Student: The target is a peptidase, or possibly one domain of it: MIASFRHKGLKKLYEQGDRSKIAADYADKIERILARLDQAADPADMDLPGYRLHGLKGDLKGFWSVTVSGNWRIIFRFDDGHADDVDLIDYH

The starting nanobody, numbered sequentially along its chain, is: QVQLQESGGGLVQAGGSLRLSCAASGNTYSISSMGWYRQAPGKEREFVAGINDRGTSYADSVKGRFTISRDNAKNTVYLQMNSLKPEDTAVYYCAARLAGELRFYWGQGTQVTVSS

Tutor: All structures and binding outcomes here are computed predictions, not experimental measurements.

Student: In the first round, is the binder predicted to bind better with S57Y?

Tutor: No, about the same. The binder's Ser57, in CDR2, lies against the target's Met1 and His82 and hydrogen-bonds to the backbone of Gly81. Tyrosine touches the same residues without that bond, while the binder's Arg54 gains one to the backbone of target Gln39. These changes may offset each other. The starting sequence remains the working design.

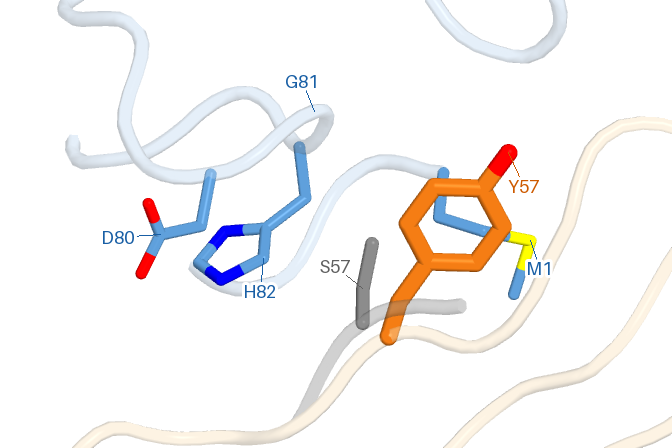
S57Y beside target Met1, Asp80, Gly81 and His82, with the old side chain gray, the new one orange and target residues blue. Dashes in these pictures mark polar contacts in a single prediction; the text follows the consensus of the predictions, so the two can differ.

Student: What's the predicted binding outcome of G50E/F104H?

Tutor: A large reduction. Beforehand, the binder's Gly50 in CDR2 grazes target Met1, and its Phe104 in CDR3 rests on target Tyr14 and Glu15. The variant cannot be placed on the target with confidence, so there are no new contacts to read, and neither substitution can be singled out. Both are dropped.

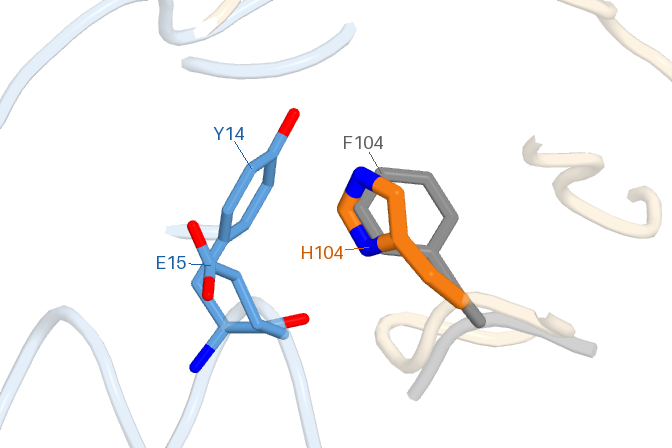
F104H with target Tyr14 and Glu15.

Student: Were the binder to carry I51S/F104W, how would it fare against the working design?

Tutor: Likely far worse. The binder's Ile51, in CDR2, only brushes target Met1. Serine removes hydrophobic bulk there, while tryptophan enlarges the ring next to target Tyr14 and Glu15. Again no reliable pose emerges, and this pair alone cannot tell us which change matters. Neither is kept.

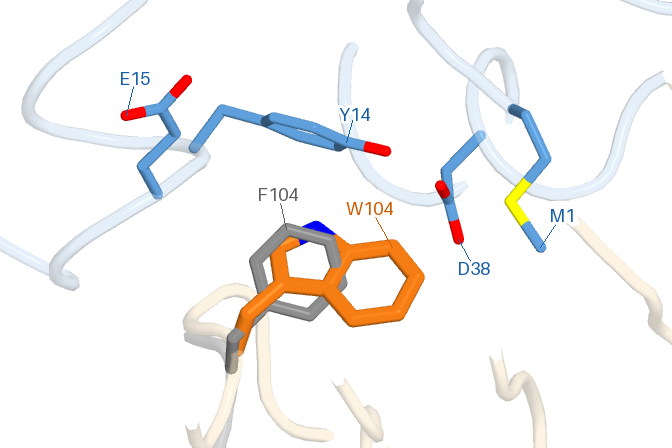
F104W with target Met1, Tyr14, Glu15 and Asp38.

Student: Does S57G/L102F give better predicted affinity than the working design has?

Tutor: Yes, better affinity. Binder position 102, in CDR3, sits against the target's helical residues Leu13, Tyr14, Glu31, Leu34 and Ala35. Phenylalanine reaches the same set as leucine, and its broad ring may cover this largely hydrophobic patch more fully. Gly57 gives up serine's contacts except for a faint one with target His82. The binder's Arg54 gains the bond to target Gln39, and its Arg97 packs less against target Asp38. The credit cannot be divided, and both substitutions enter the working design.

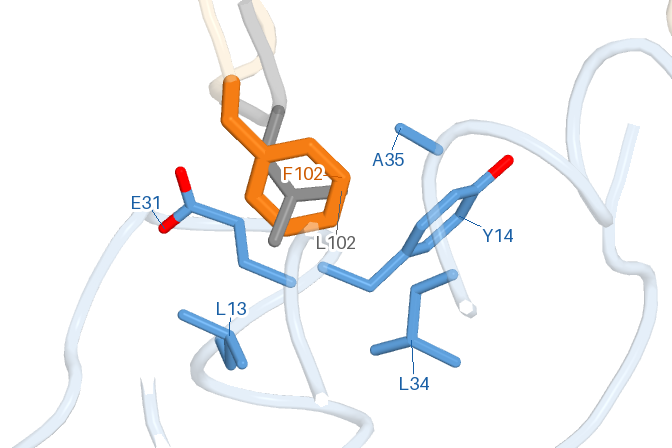
L102F among target Leu13, Tyr14, Glu31, Leu34 and Ala35.

Student: Is F104W by itself predicted to disrupt association with the target?

Tutor: Yes, severely. Tryptophan hydrogen-bonds to target Tyr14 and reaches Met1, but gives up phenylalanine's packing on Glu15. The binder's Arg54 also loses its bond to target Gln39. I infer that the larger ring fits poorly and shifts the binder, despite its new contacts. Phe104 stays for this round.

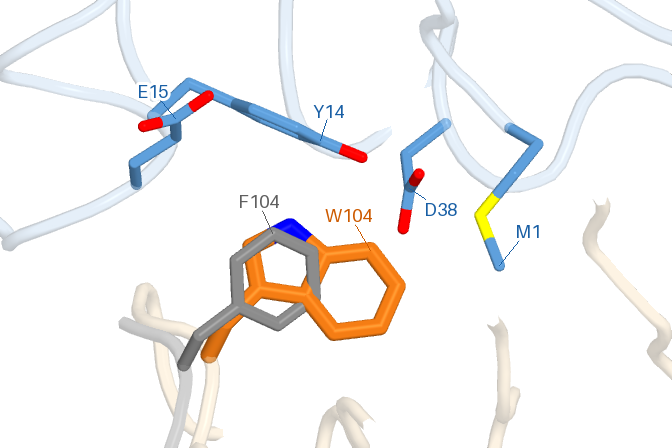
F104W beside target Met1, Tyr14, Glu15 and Asp38.

Student: Assume G50A is introduced. Is binding predicted to drop?

Tutor: Yes, it's predicted to drop. Alanine's methyl group turns the binder's faint touch on target Met1 into real packing. Even so, the spot may be too tight for a side chain, or the binder's backbone may prefer glycine. Gly50 is retained.

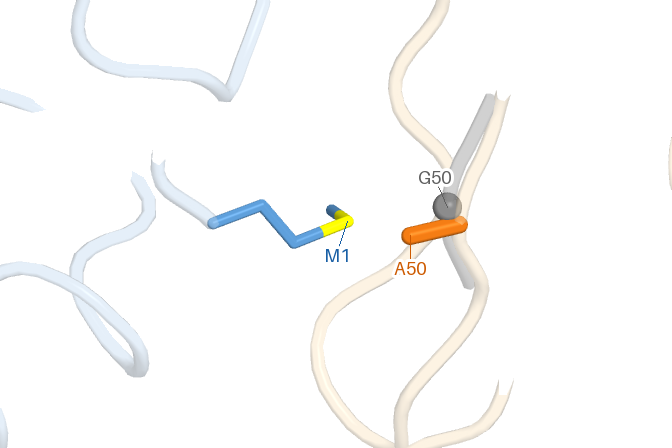
G50A next to target Met1.

Student: Should the binder bind better with R54F?

Tutor: No, the prediction is worse. The binder's Arg54, in CDR2, forms a salt bridge with target Asp45, lies against Ala41 and hydrogen-bonds to the backbone of Gln39. Phenylalanine has neither charge nor a side-chain donor and merely skims Gln39, which plausibly explains the loss. Arginine stays.

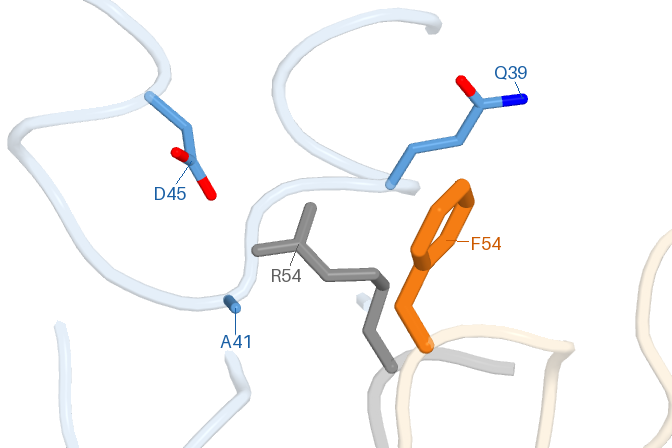
R54F with target Gln39, Ala41 and Asp45.

Student: What's the computed outcome of F102I?

Tutor: A large reduction. Isoleucine still meets target Leu13, Glu31 and Ala35 but loses Tyr14 and Leu34. Added contacts elsewhere, including binder Arg103 against target Gln16, don't compensate. Leucine and phenylalanine both span the whole patch, so isoleucine's branching near the backbone probably gives it the wrong shape. The working design keeps Phe102.

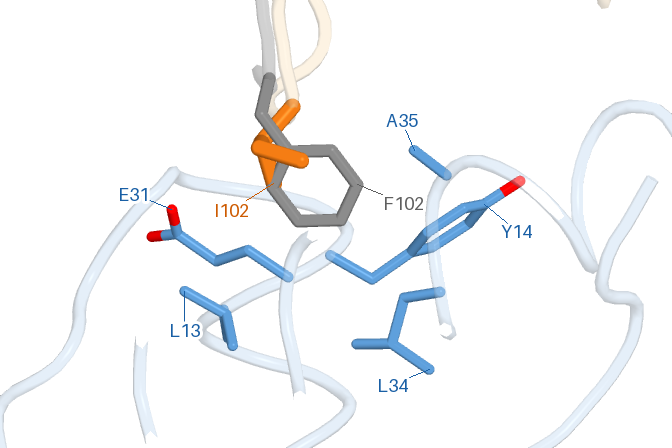
F102I among target Leu13, Tyr14, Glu31, Leu34 and Ala35.

Student: How would a binder carrying S33R/G35L fare?

Tutor: Likely far worse than the working design. Both positions are in CDR1. Ser33 hardly reaches target Asp38, whereas arginine makes a salt bridge with it, bonds to its backbone and contacts Met1. Position 35 has no stable target contact as glycine or leucine, and the binder's Arg54 comes away from target Ala41. Leucine might crowd the binder's own structure, or arginine might compete with binder Arg97 for Asp38. The causes can't be separated, and both substitutions are discarded.

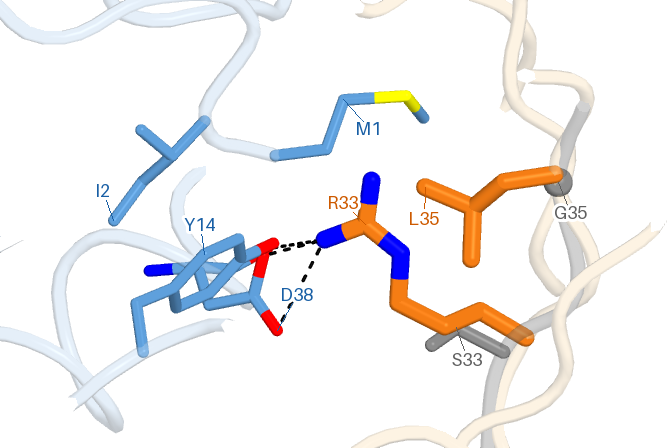
S33R/G35L with target Met1, Ile2, Tyr14 and Asp38.

Student: Does S32G improve the predicted affinity?

Tutor: No, poorer affinity. The binder's Ser32, also in CDR1, has just a glancing contact with target Gln39, and glycine has no lasting one. So small a change explains little, though glycine may make the loop floppier. It isn't adopted.

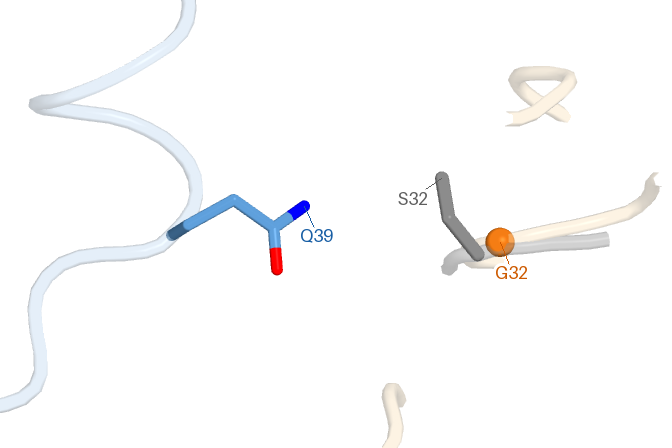
S32G near target Gln39.

Student: Is R97P expected to disrupt association?

Tutor: Yes, severely. The binder's Arg97, in CDR3, rests on target Tyr14, hydrogen-bonds to its backbone and forms a salt bridge with Asp38. Proline cannot supply those polar interactions and may distort the loop. No trustworthy pose is found, so the details are uncertain. Arg97 remains.

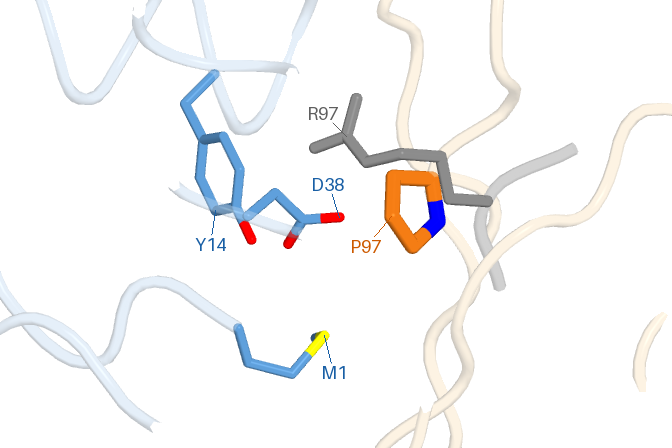
R97P with target Met1, Tyr14 and Asp38.

Student: Suppose Y58W is introduced. Is binding predicted to drop?

Tutor: No, it's predicted to stay level. Either ring at this CDR2 position only grazes target His82, so the extra bulk seems to have little to act on. The binder's Lys63 loses a salt bridge with target Asp79 at no evident net cost. The working design is unchanged.

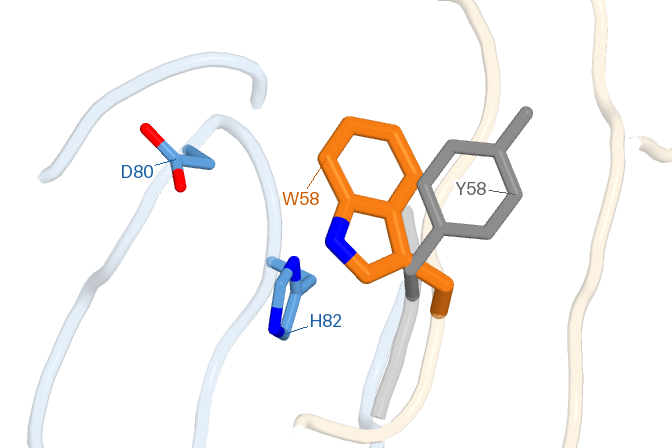
Y58W near target Asp80 and His82.

Student: Is binding predicted to be better with R103Q?

Tutor: No, worse. The binder's Arg103, in CDR3, lightly touches target Tyr14, Gln16 and Gly17, while glutamine brushes only Gln16. Arginine's reach or positive charge may contribute more than such faint contacts suggest, so it stays.

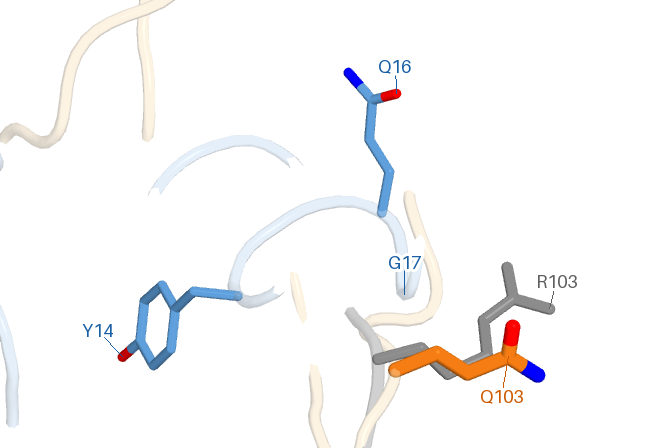
R103Q with target Tyr14, Gln16 and Gly17.

Student: What outcome is predicted for G57R?

Tutor: A reduction. Arginine lies against target His82 and restores a hydrogen bond to the Gly81 backbone, while the binder's Lys63 loses its salt bridge to target Asp79. That loss also occurs with Y58W without harm, so the contacts don't settle the cause. Gly57 is kept.

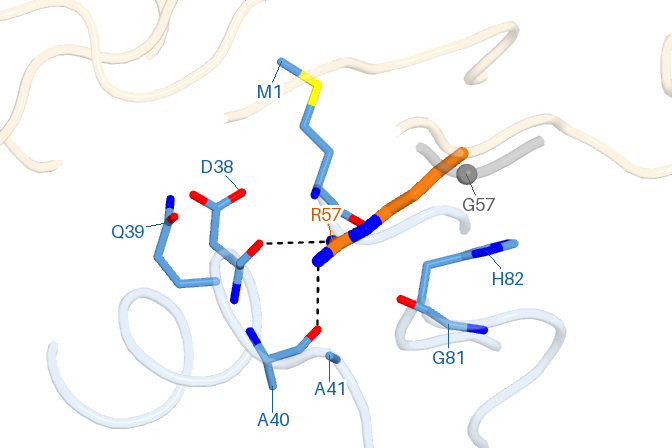
G57R with target Met1, Asp38, Gln39, Ala40, Ala41, Gly81 and His82.

Student: Were the binder to carry S32R, how would it compare?

Tutor: Likely better than the working design. Arginine loses serine's slight touch on target Gln39 and makes no persistent contact of its own, so direct contacts don't account for the gain. Longer-range attraction to acidic target residues such as Asp38 is one possibility, and a steadier loop than glycine allows is another. S32R is carried forward.

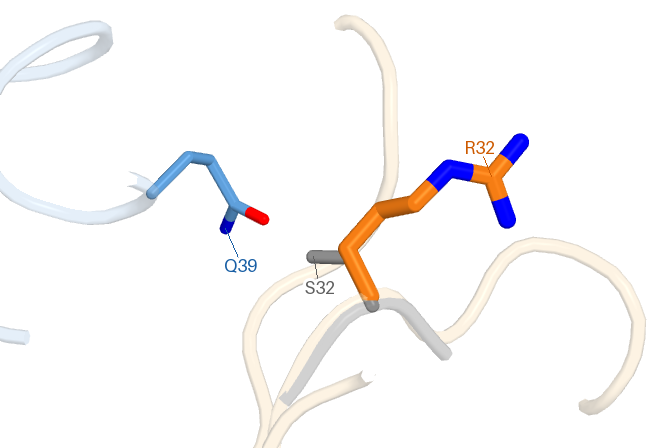
S32R near target Gln39.

Student: Does R97L give better computed affinity?

Tutor: No, poorer affinity. Leucine packs against target Met1 and Tyr14 but forfeits the Asp38 salt bridge and the bond to Tyr14's backbone. Binder Arg32 and Ser33 pick up hydrogen bonds to target Gln39 and Asp38 respectively, while binder Arg54 loses its bond to Gln39 and Phe102 slips off target Leu13. Hydrophobic contact apparently can't replace arginine's polar interactions, and Arg97 stays.

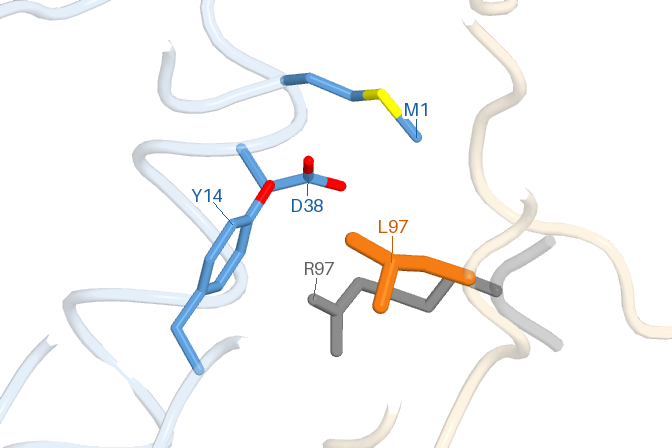
R97L with target Met1, Tyr14 and Asp38.

Student: Is F104N predicted to disrupt association?

Tutor: No, association is strongly promoted. Asparagine gives up the ring's contact with target Tyr14 but still packs against Glu15, and the backbone-to-backbone hydrogen bond with Glu15 persists. The binder's framework Tyr37 now reaches Glu15 too. Farther away, binder Tyr58 loses a backbone bond to target His82, and binder Asp60 is no longer close to the like-charged target Asp79. Given the result with tryptophan, I infer that a smaller polar side chain lets the binder settle better around Glu15. F104N joins the working design.

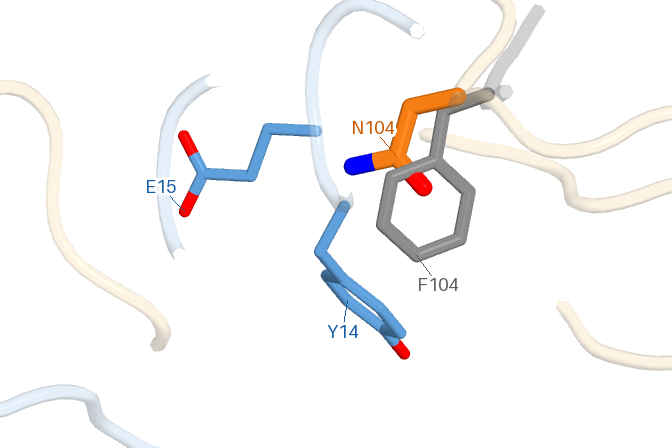
F104N beside target Tyr14 and Glu15.

Student: If R97N is introduced, is binding predicted to drop?

Tutor: Yes, sharply. Asparagine is polar but short and uncharged, and it scarcely reaches target Tyr14 and Asp38. The binder's Arg32 takes over the salt bridge to Asp38, yet framework contacts disappear: binder Tyr37 with target Glu15, Glu44 with target Lys8, and Arg45 with target Lys11. This suggests that Arg97 helps set the position of the whole binder. It is retained.

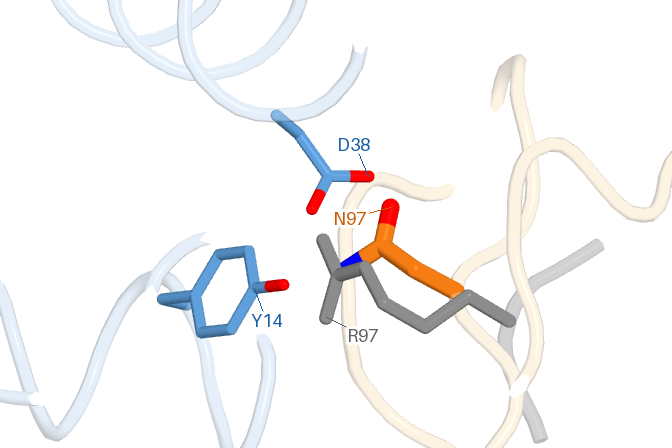
R97N with target Tyr14 and Asp38.

Student: Is the binder expected to bind better with T56I?

Tutor: No, about the same. Threonine and isoleucine at this CDR2 position both just skim target Met1 and Asp80, so added hydrophobicity seems to offer little. Binder Tyr58 regains its backbone bond to target His82 without a clear benefit. Thr56 stays.

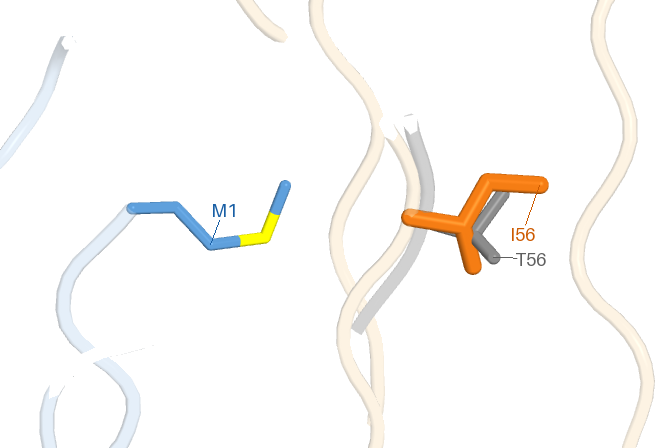
T56I near target Met1.

Student: Which design is best overall?

Tutor: The one carrying S32R/S57G/L102F/F104N. It is predicted to bind far better than the start, and its modelled interface is confident.

Its sequence is: QVQLQESGGGLVQAGGSLRLSCAASGNTYSIRSMGWYRQAPGKEREFVAGINDRGTGYADSVKGRFTISRDNAKNTVYLQMNSLKPEDTAVYYCAARLAGEFRNYWGQGTQVTVSS

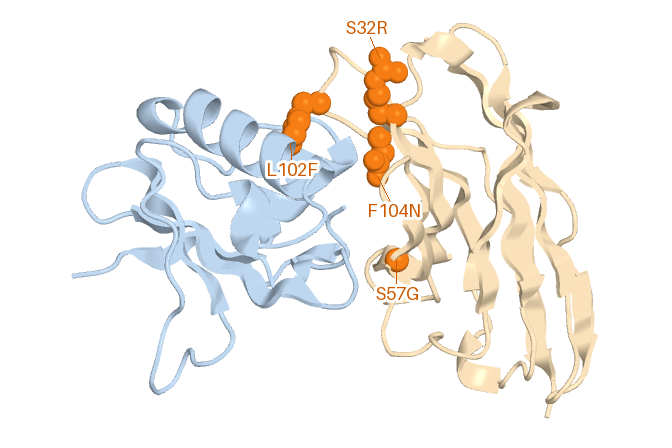
The whole final complex, with the target pale blue, the binder pale orange and side chains that differ from the start as orange spheres.

Student: What does this target want from a binder?

Tutor: The predictions favor a CDR3 with arginine at 97 to bridge target Tyr14 and Asp38, a broad hydrophobic side chain such as phenylalanine at 102 for the patch around target Leu13 and Leu34, and small, polar asparagine at 104 beside target Glu15. They also favor arginine at binder position 54, paired with target Asp45, and at 32 and 103, where the reasons are less clear. Glycine is preferred to alanine at 50 and to arginine at 57.

The binder's framework completes the modelled interface: Tyr37 and Phe47 pack against target Glu15 and Ala3, Glu44 and Lys63 pair with target Lys8 and Asp80, and Arg45 makes a backbone hydrogen bond with target Lys11.

The predictions argue against replacing the binder's Arg54 or Arg97 with uncharged residues, and against isoleucine at 102, tryptophan at 104, glycine at 32 and the S33R/G35L pair. The changes tried at 56 and 58 make little difference. Here an added contact often accompanies weaker predicted binding, so judge each side chain by how the whole interface responds.